Tuning a nanobody against a DUF1330 protein

A glutamate in a loop, just past the end of a strand, marks this site on a DUF1330 domain-containing protein from Marinomonas mediterranea. Around it lie further strands, a proline-containing loop and a helical stretch with more glutamates. The binder is a 121-residue nanobody. All structures and binding changes here come from computation, and none is an experimental observation.

Target sequence: MSVFAVVELTVTDPSWMEKYSENVTPMLLKCGGRYVTATETIDLIEGSDKPQLMGIVEFPSREKAKEFYNSDEYSPYRDARLKGAKCRYLLIDVENGES

Starting nanobody: QVQLVESGGGLVQAGGSLRLSCAASGFTGRISFMRWYRQAPGKEREWVAAIYVIDGTLYYADSVKGRFTISRDNAKNTVYLQMNSLKPEDTAVYYCNVLALTRSFLFPYYWGQGTQVTVSA

Co-folded model of the target and the binder:
Amino acid sequence: MSVFAVVELTVTDPSWMEKYSENVTPMLLKCGGRYVTATETIDLIEGSDKPQLMGIVEFPSREKAKEFYNSDEYSPYRDARLKGAKCRYLLIDVENGES
Amino acid sequence: QVQLVESGGGLVQAGGSLRLSCAASGFTGRISFMRWYRQAPGKEREWVAAIYVIDGTLYYADSVKGRFTISRDNAKNTVYLQMNSLKPEDTAVYYCNVLALTRSFLFPYYWGQGTQVTVSA
Repeated sequence: MSVFAVVELTVTDPSWMEKYSENVTPMLLKCGGRYVTATETIDLIEGSDKPQLMGIVEFPSREKAKEFYNSDEYSPYRDARLKGAKCRYLLIDVENGES
Repeated sequence: QVQLVESGGGLVQAGGSLRLSCAASGFTGRISFMRWYRQAPGKEREWVAAIYVIDGTLYYADSVKGRFTISRDNAKNTVYLQMNSLKPEDTAVYYCNVLALTRSFLFPYYWGQGTQVTVSA
């Protein structure tokens, strides 16, 4: 069963973003991840705290998603992101459609 | 072709002011952030200020808060840096930088050639 990492991001300090984008994609790919979408066009229909950016990444399993997130090589980039952005990071189960 | 052209640098005495500009052209996607960086001799390039294009949110490094102001002309894709109360430690090459978001959550970025700012004691 694949999972989606659903990420909400509001930047408080943008200085981390270049190095993050240069270095993180190969780490994510090693764990079988793939980008599903990313957008800055977000309408808040209900609730509060609209994020600036949202992204969705698919992983083949929860284990692979957690392997990426907790990896030593990702850690400095994850920590820089957490210092420079307000984030919500969720893993949700995804099943292929059934009739 | 993506092009970033900075201007407005020069020599100024401490306490003085300069206004930098950066004109961005040739972008086919949406620009997310327009930013200023600087690099002093023998030092790493450091971030100075940014504007988030979508909603106009402004960001400043602590070292320049209250002295520098970033602004943007939406019609011309031009970003400005008003630098007041300049100090000798502000001496650096100042670079314009543009960051875009892609559908793959990638942030391709582009740099200008830089403009020299020299602040004499």

Residues are numbered sequentially along each chain, without an antibody numbering scheme. Initially, the nanobody's CDR1 and CDR2 reach that glutamate, target E40, and the loop around target P14. Its CDR3 spans the target's strands and helical stretch. Every mutation is in the nanobody, and each mutant is built from and compared with the incumbent, the best design so far.

Mutant 1. What happens with Y59F in CDR2, plus L99I and F105N in CDR3? Result: The mutant scores far below the starting design, which remains the incumbent. No reliable bound structure emerges. The mutations remove the hydroxyl with which Y59 hydrogen-bonds to target Q52 and the V11 backbone, reshape the leucine against target M17, and take a ring off target Y35, A38 and G55. Their effects cannot be separated.

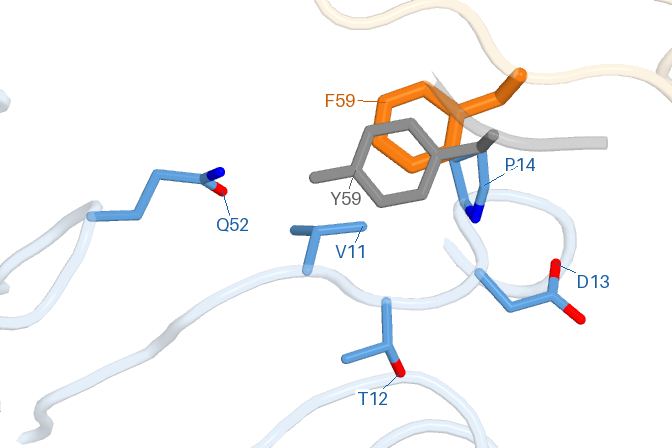
Y59F near target V11, T12, P14 and Q52, with the old side chain gray, the new one orange and target residues blue. The close-ups each come from a single predicted structure, whose polar contacts are dashed; the discussion ignores those that don't recur across predictions.

Mutant 2. How do A100Q and L106Q, both in CDR3, fare? Result: The pair is predicted to strengthen binding and is carried forward. L106 only grazes target S21, T25 and Y35, whereas Q106 hydrogen-bonds to them. An amide suits these hydroxyl-bearing side chains, so L106Q is the likelier contributor, although it is not tested alone. Position 100 has no lasting target contact before or after.

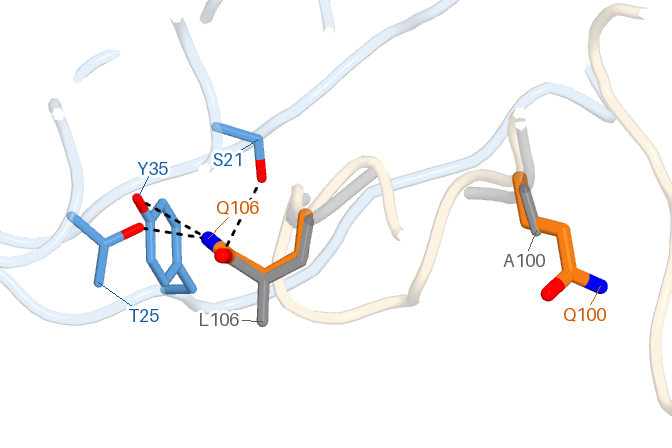
L106Q and A100Q, with target S21, T25 and Y35.

Mutant 3. What does S104A do in CDR3? Result: Predicted binding is essentially unchanged, and the incumbent stays. Serine rests against target Y35, while alanine hardly reaches it, and the neighboring F105 loses contact with target L9. Neither that packing nor the serine hydroxyl appears to contribute much.

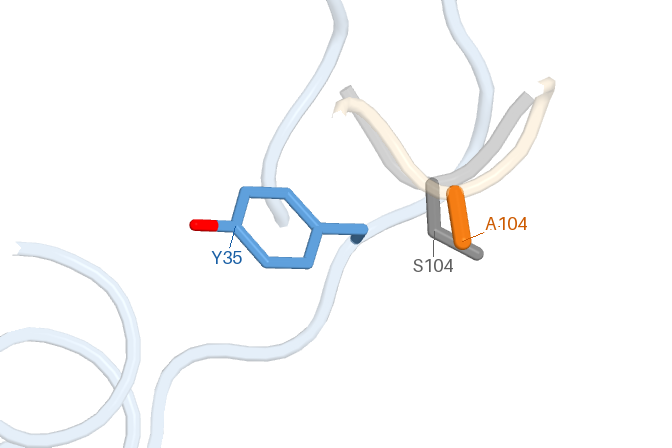
S104A beside target Y35.

Mutant 4. What follows from S32K in CDR1, Y59K in CDR2 and T102E in CDR3? Result: This is a far poorer predicted binder and is set aside. Its placement on the target is too uncertain to read contacts from. In the incumbent, S32 hydrogen-bonds to target E40, Y59 lies along target V11, T12 and P14, and T102 brushes target A38. Any of the new charged side chains could be hard to accommodate.

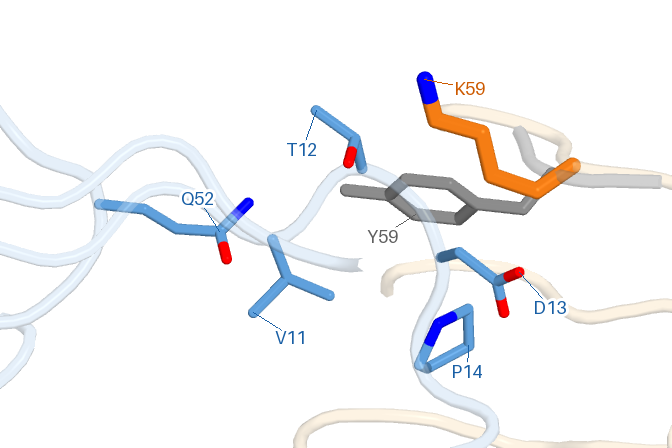
Y59K with target V11, T12, P14 and Q52.

Mutant 5. How does Y52T in CDR2 combine with L101N and Y109N in CDR3? Result: The mutant is predicted to bind worse and is dropped. T52 loses the tyrosine's hold on target E40. N101 trades packing on target A38, T39, E40 and L53 for a hydrogen bond to the A38 backbone, and N109 leaves target E18 and E22 for S21. Nanobody R35 also loses its salt bridge to target E18. The new polar contacts apparently do not repay these losses.

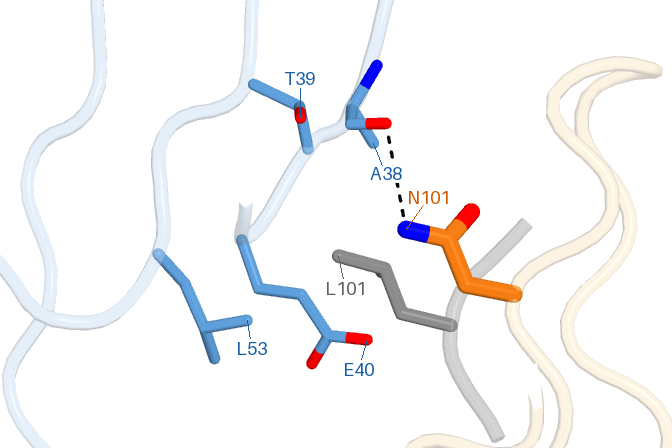
L101N with target A38, T39, E40 and L53.

Mutant 6. What is the effect of R35M in CDR1 with A50I in CDR2? Result: Predicted binding weakens sharply, so neither is kept. R35 forms a salt bridge with target E18 and a hydrogen bond to the target's P14 backbone, and uncharged methionine replaces neither. I50 gains packing on target P14 while nanobody F33 loses it. Removing the arginine is a plausible cause, but crowding by isoleucine may contribute.

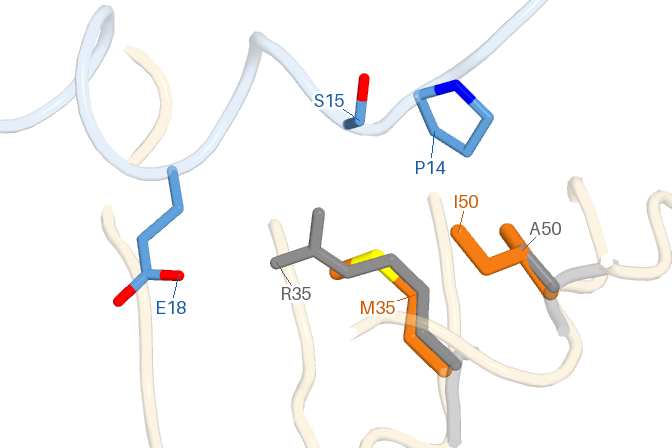
R35M and A50I near target P14, S15 and E18.

Mutant 7. Where do L99R and S104W in CDR3 lead? Result: The mutant scores below the incumbent and is discarded. R99 abandons the leucine's packing on target M17 for a salt bridge with target E40, and W104 finds no stable contact. The nanobody shifts, breaking the bonds from its S32 to target E40 and its R35 to target E18 and P14. A new salt bridge can come at the expense of an established one.

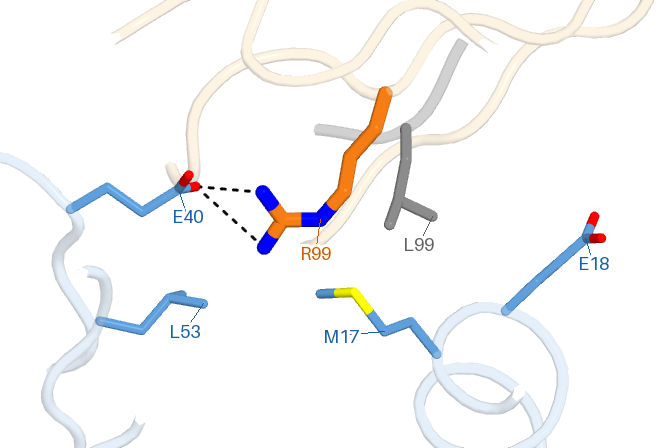
L99R with target M17, E18, E40 and L53.

Mutant 8. What about the consecutive CDR3 mutations R103P, S104E and F105G? Result: The mutant is a better predicted binder and becomes the incumbent. P103 keeps the backbone hydrogen bond to target A38, E104 only skims target Y35, and G105 gives up the ring's packing on target L9, Y35, A38 and G55. These contacts do not explain the gain. Proline restricts a backbone and glycine permits unusual turns, so loop shape may be responsible.

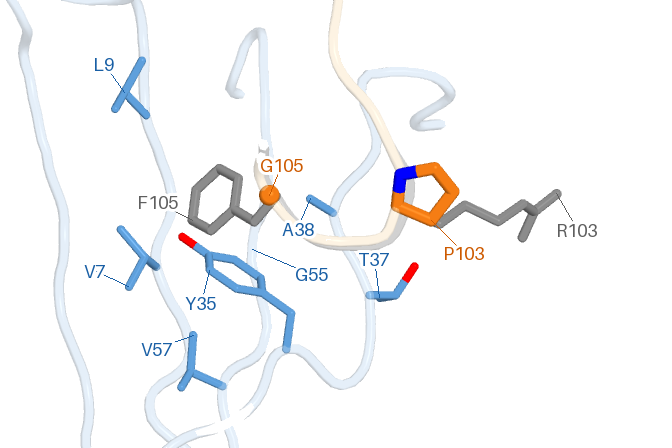
F105G and R103P with target L9, Y35, A38 and G55.

Mutant 9. What happens with Y52F alone in CDR2? Result: It scores about level with the incumbent and is not adopted. The ring still packs on target E40 and Q52 and now touches L53, but the hydrogen bonds to E40 and the Q52 backbone disappear. Nanobody R30 gains a salt bridge to target E40, which may compensate. The tyrosine hydroxyl appears dispensable here.

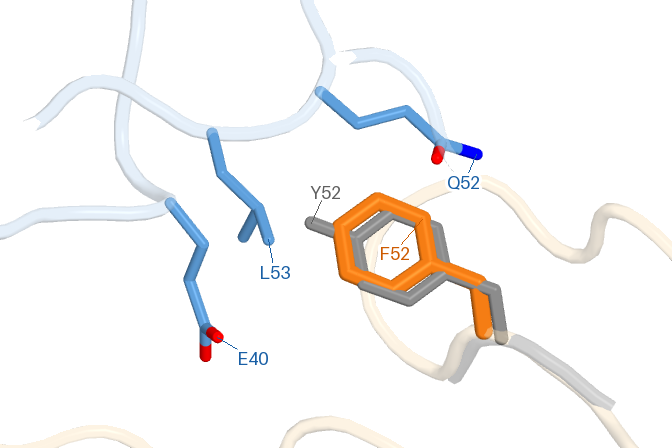
Y52F beside target E40, Q52 and L53.

Mutant 10. How does Y52L in CDR2 fare with L101N and Y109M in CDR3? Result: The combination is predicted to diminish binding, and the incumbent stands. L52 touches only target Q52. N101 hydrogen-bonds to target E40 and the A38 backbone but leaves T39 and L53, while M109 packs on target E18 and E22 without the tyrosine's hydrogen bond. As in mutant 5, which shares L101N, nanobody R35 loses target E18, though the responsible mutation is unclear.

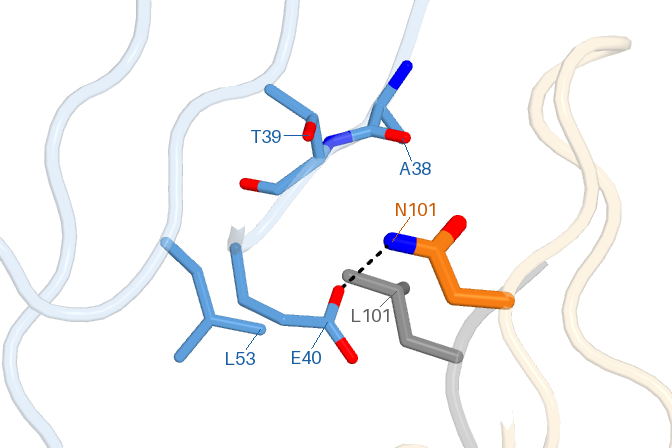
L101N among target A38, T39, E40 and L53.

Mutant 11. What comes of E104G, G105L and Y109F, all in CDR3? Result: The mutant is predicted to bind much worse and is rejected. G104, like the glutamate, scarcely meets target Y35, and L105 adds packing on target Y35, A38 and G55. F109 stays against target E18 and E22 but cannot hydrogen-bond to E22. The missing hydroxyl, an altered loop shape or both could outweigh the added packing.

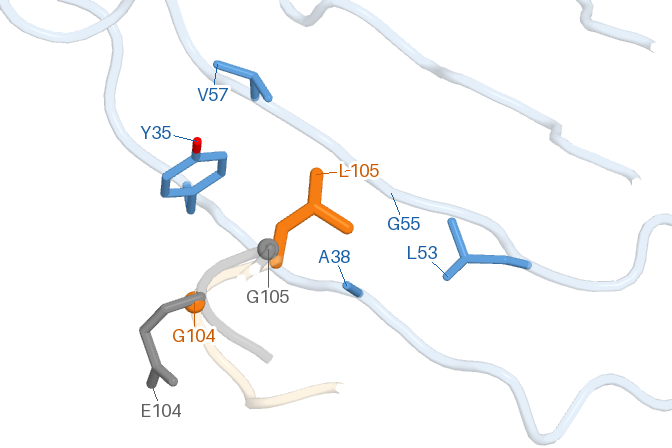
G105L and E104G with target Y35, A38 and G55.

Mutant 12. What do R30K and F33P do in CDR1? Result: The pair scores far below the incumbent and goes no further. There is no dependable model of the complex. Beforehand, R30 hydrogen-bonds to target T41, and F33 covers the nonpolar target residues V11, P14 and M17. Proline has less reach and may distort the backbone, making it the stronger suspect, though neither mutation is isolated.

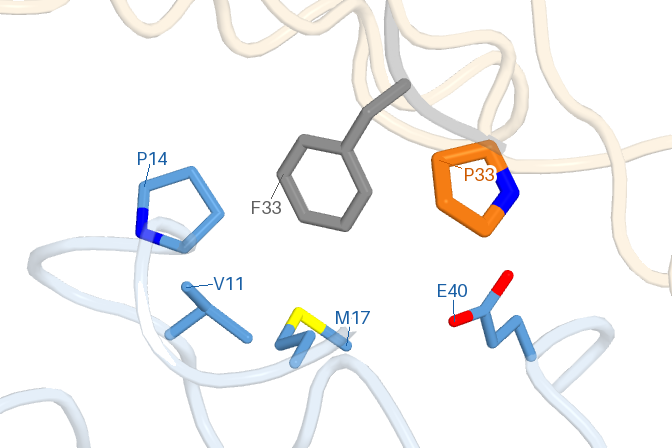
F33P near target V11, P14 and M17.

Mutant 13. What is the effect of Y52R alone in CDR2? Result: It is predicted to boost binding and joins the incumbent. Arginine keeps the packing on target Q52 and the hydrogen bond to its backbone, while turning the hydrogen bond with target E40 into a salt bridge. Since phenylalanine makes little difference here, the gain probably comes from a positive charge that reaches E40 without disturbing other contacts.

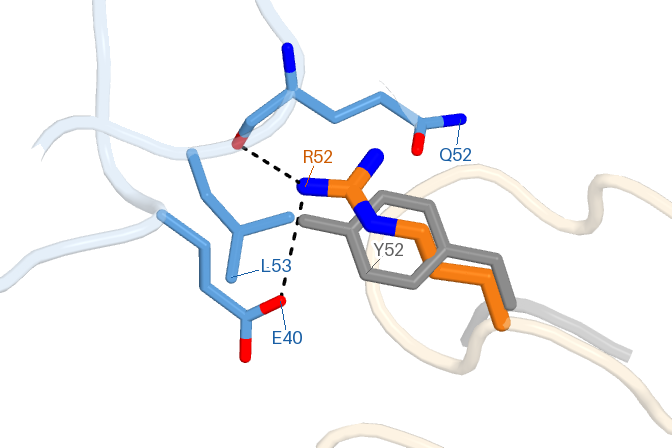
Y52R with target E40, Q52 and L53.

Mutant 14. What happens when G105F returns the starting residue to CDR3? Result: This is a poorer predicted binder, so glycine stays. The ring packs on target L9, Y35 and A38, where glycine makes little contact, and nanobody L101 and E104 also gain packing. More contact therefore need not help. This single mutation shows that glycine is favored over phenylalanine in the present loop, perhaps because it eases the turn.

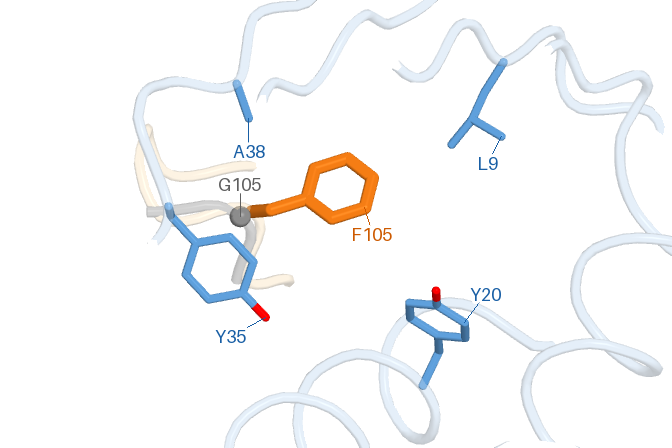
G105F with target L9, Y35 and A38.

Mutant 15. How do S32A in CDR1, Y59L in CDR2 and F107Y in CDR3 act together? Result: Predicted binding holds roughly steady, and the incumbent is retained. A32 loses the hydrogen bond to target E40. L59 keeps packing on target V11 and T12 but makes no hydrogen bonds, and Y107 keeps target M17 and S21 but leaves L53. Unless opposing effects cancel, these lost contacts matter little, which cautions against blaming Y59F for mutant 1.

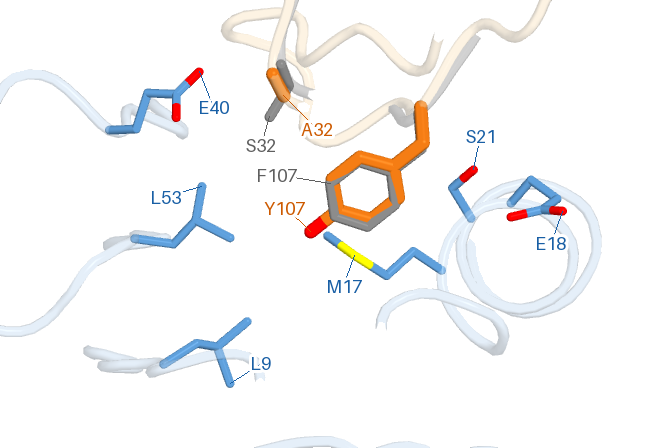
F107Y and S32A with target M17, S21, E40 and L53.

Mutant 16. What does R30P in CDR1 do alongside G105F in CDR3? Result: The mutant scores below the incumbent and is not kept. R30 by now only brushes target E40 and T41, and proline makes no persistent contact. F105 packs on target Y35, A38 and G55. G105F alone is already predicted to weaken binding, so this says little about R30P.

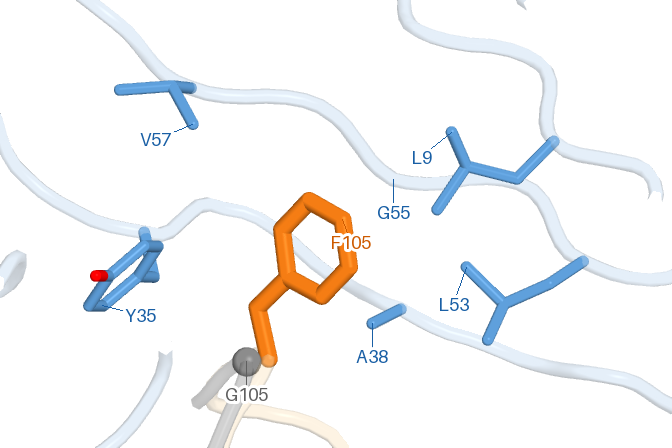
G105F near target Y35, A38, L53 and G55.

Mutant 17. What follows from I54F in CDR2 with G105S and F107M in CDR3? Result: The set is predicted to diminish binding greatly and is dropped. F54 extends its packing from target E40 to T41, and S105 gains contact with target Y35 and the A38 backbone. M107, however, leaves target M17 and L53, and nanobody Q106 loses its hydrogen bond to target T25. Losing the ring's nonpolar contact or the glycine's flexibility could each contribute.

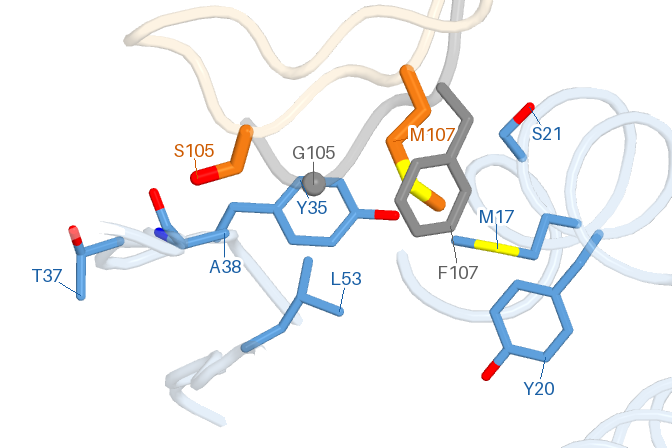
F107M and G105S with target M17, S21, Y35, A38 and L53.

Mutant 18. How do F33M in CDR1 and P103A in CDR3 fare? Result: The mutant is a comparable predicted binder, leaving the incumbent in place. Methionine covers target V11, P14 and M17 as phenylalanine does, suggesting that nonpolar bulk matters more than aromaticity. A103 preserves the hydrogen bond to target A38, which runs between backbones and needs no particular side chain.

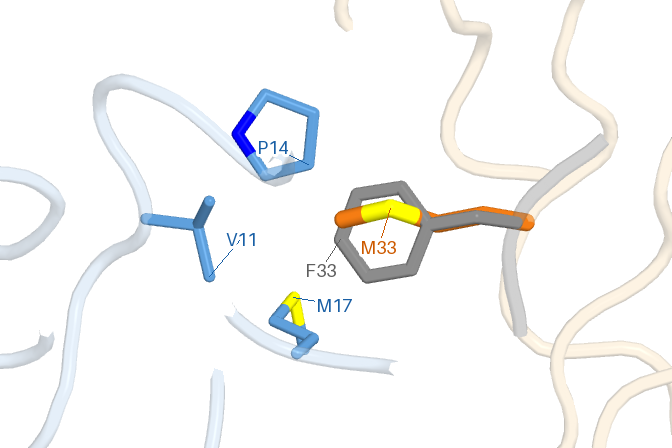
F33M against target V11, P14 and M17.

Mutant 19. What does L99K alone do in CDR3? Result: The mutant is predicted to bind far worse and is rejected. Lysine still touches target M17 but loses the leucine's packing on target E18 and forms no salt bridge. Nanobody R35 loses its bridge to target E18, F33 leaves target P14, and Q106 releases target T25. As with arginine in mutant 7, a long, charged side chain here seems to unsettle the surrounding interface.

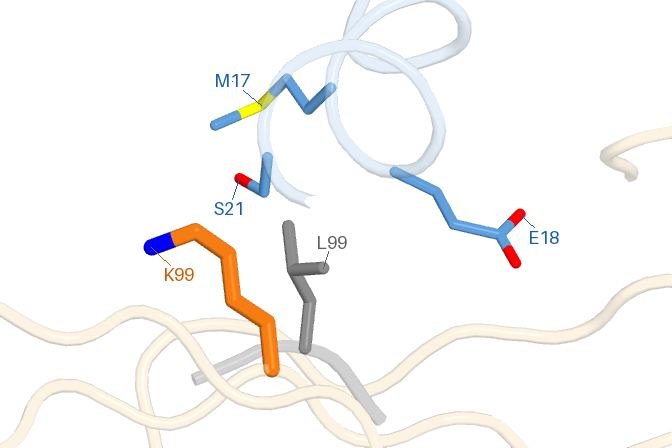
L99K with target M17, E18 and S21.

The best design overall is mutant 13, which carries Y52R, A100Q, R103P, S104E, F105G and L106Q. It is a far better predicted binder than the start, with a confidently modelled interface.

Final nanobody: QVQLVESGGGLVQAGGSLRLSCAASGFTGRISFMRWYRQAPGKEREWVAAIRVIDGTLYYADSVKGRFTISRDNAKNTVYLQMNSLKPEDTAVYYCNVLQLTPEGQFPYYWGQGTQVTVSA

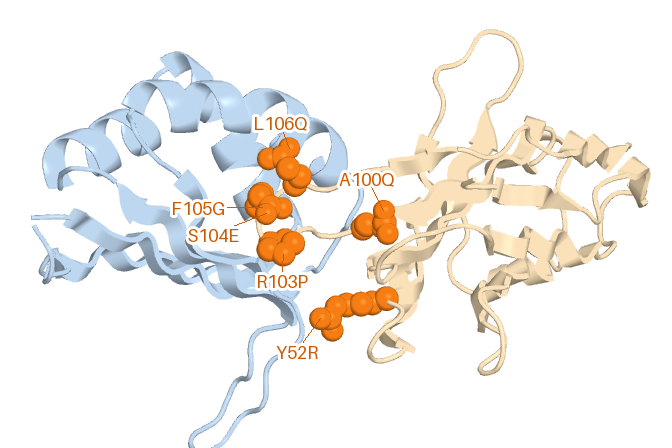
The final complex, with the target pale blue, the nanobody pale orange and side chains that differ from the start as orange spheres.

What does this target want from a binder? The predictions favor positive charges placed at two of its glutamates: nanobody R52 at target E40 and nanobody R35 at target E18. Every mutant seen to lose the latter salt bridge scores below its incumbent.

They also favor nonpolar cover around target M17, with phenylalanine or methionine at nanobody position 33, leucine at 99 and an aromatic ring at 107. Nanobody L101 against target A38 and L53, and Y109 hydrogen-bonded to target E22, look worth keeping, though neither is tested alone. Elsewhere in CDR3, the favored features are a backbone bond from 103 to target A38, glycine at 105 and glutamine at 106 facing target T25. Nanobody positions 32 and 59 appear to tolerate alanine and leucine.

The predictions argue against a positive charge at nanobody position 99, a bulky residue at 105 in the final loop, and new contacts bought by displacing the salt bridge to target E18.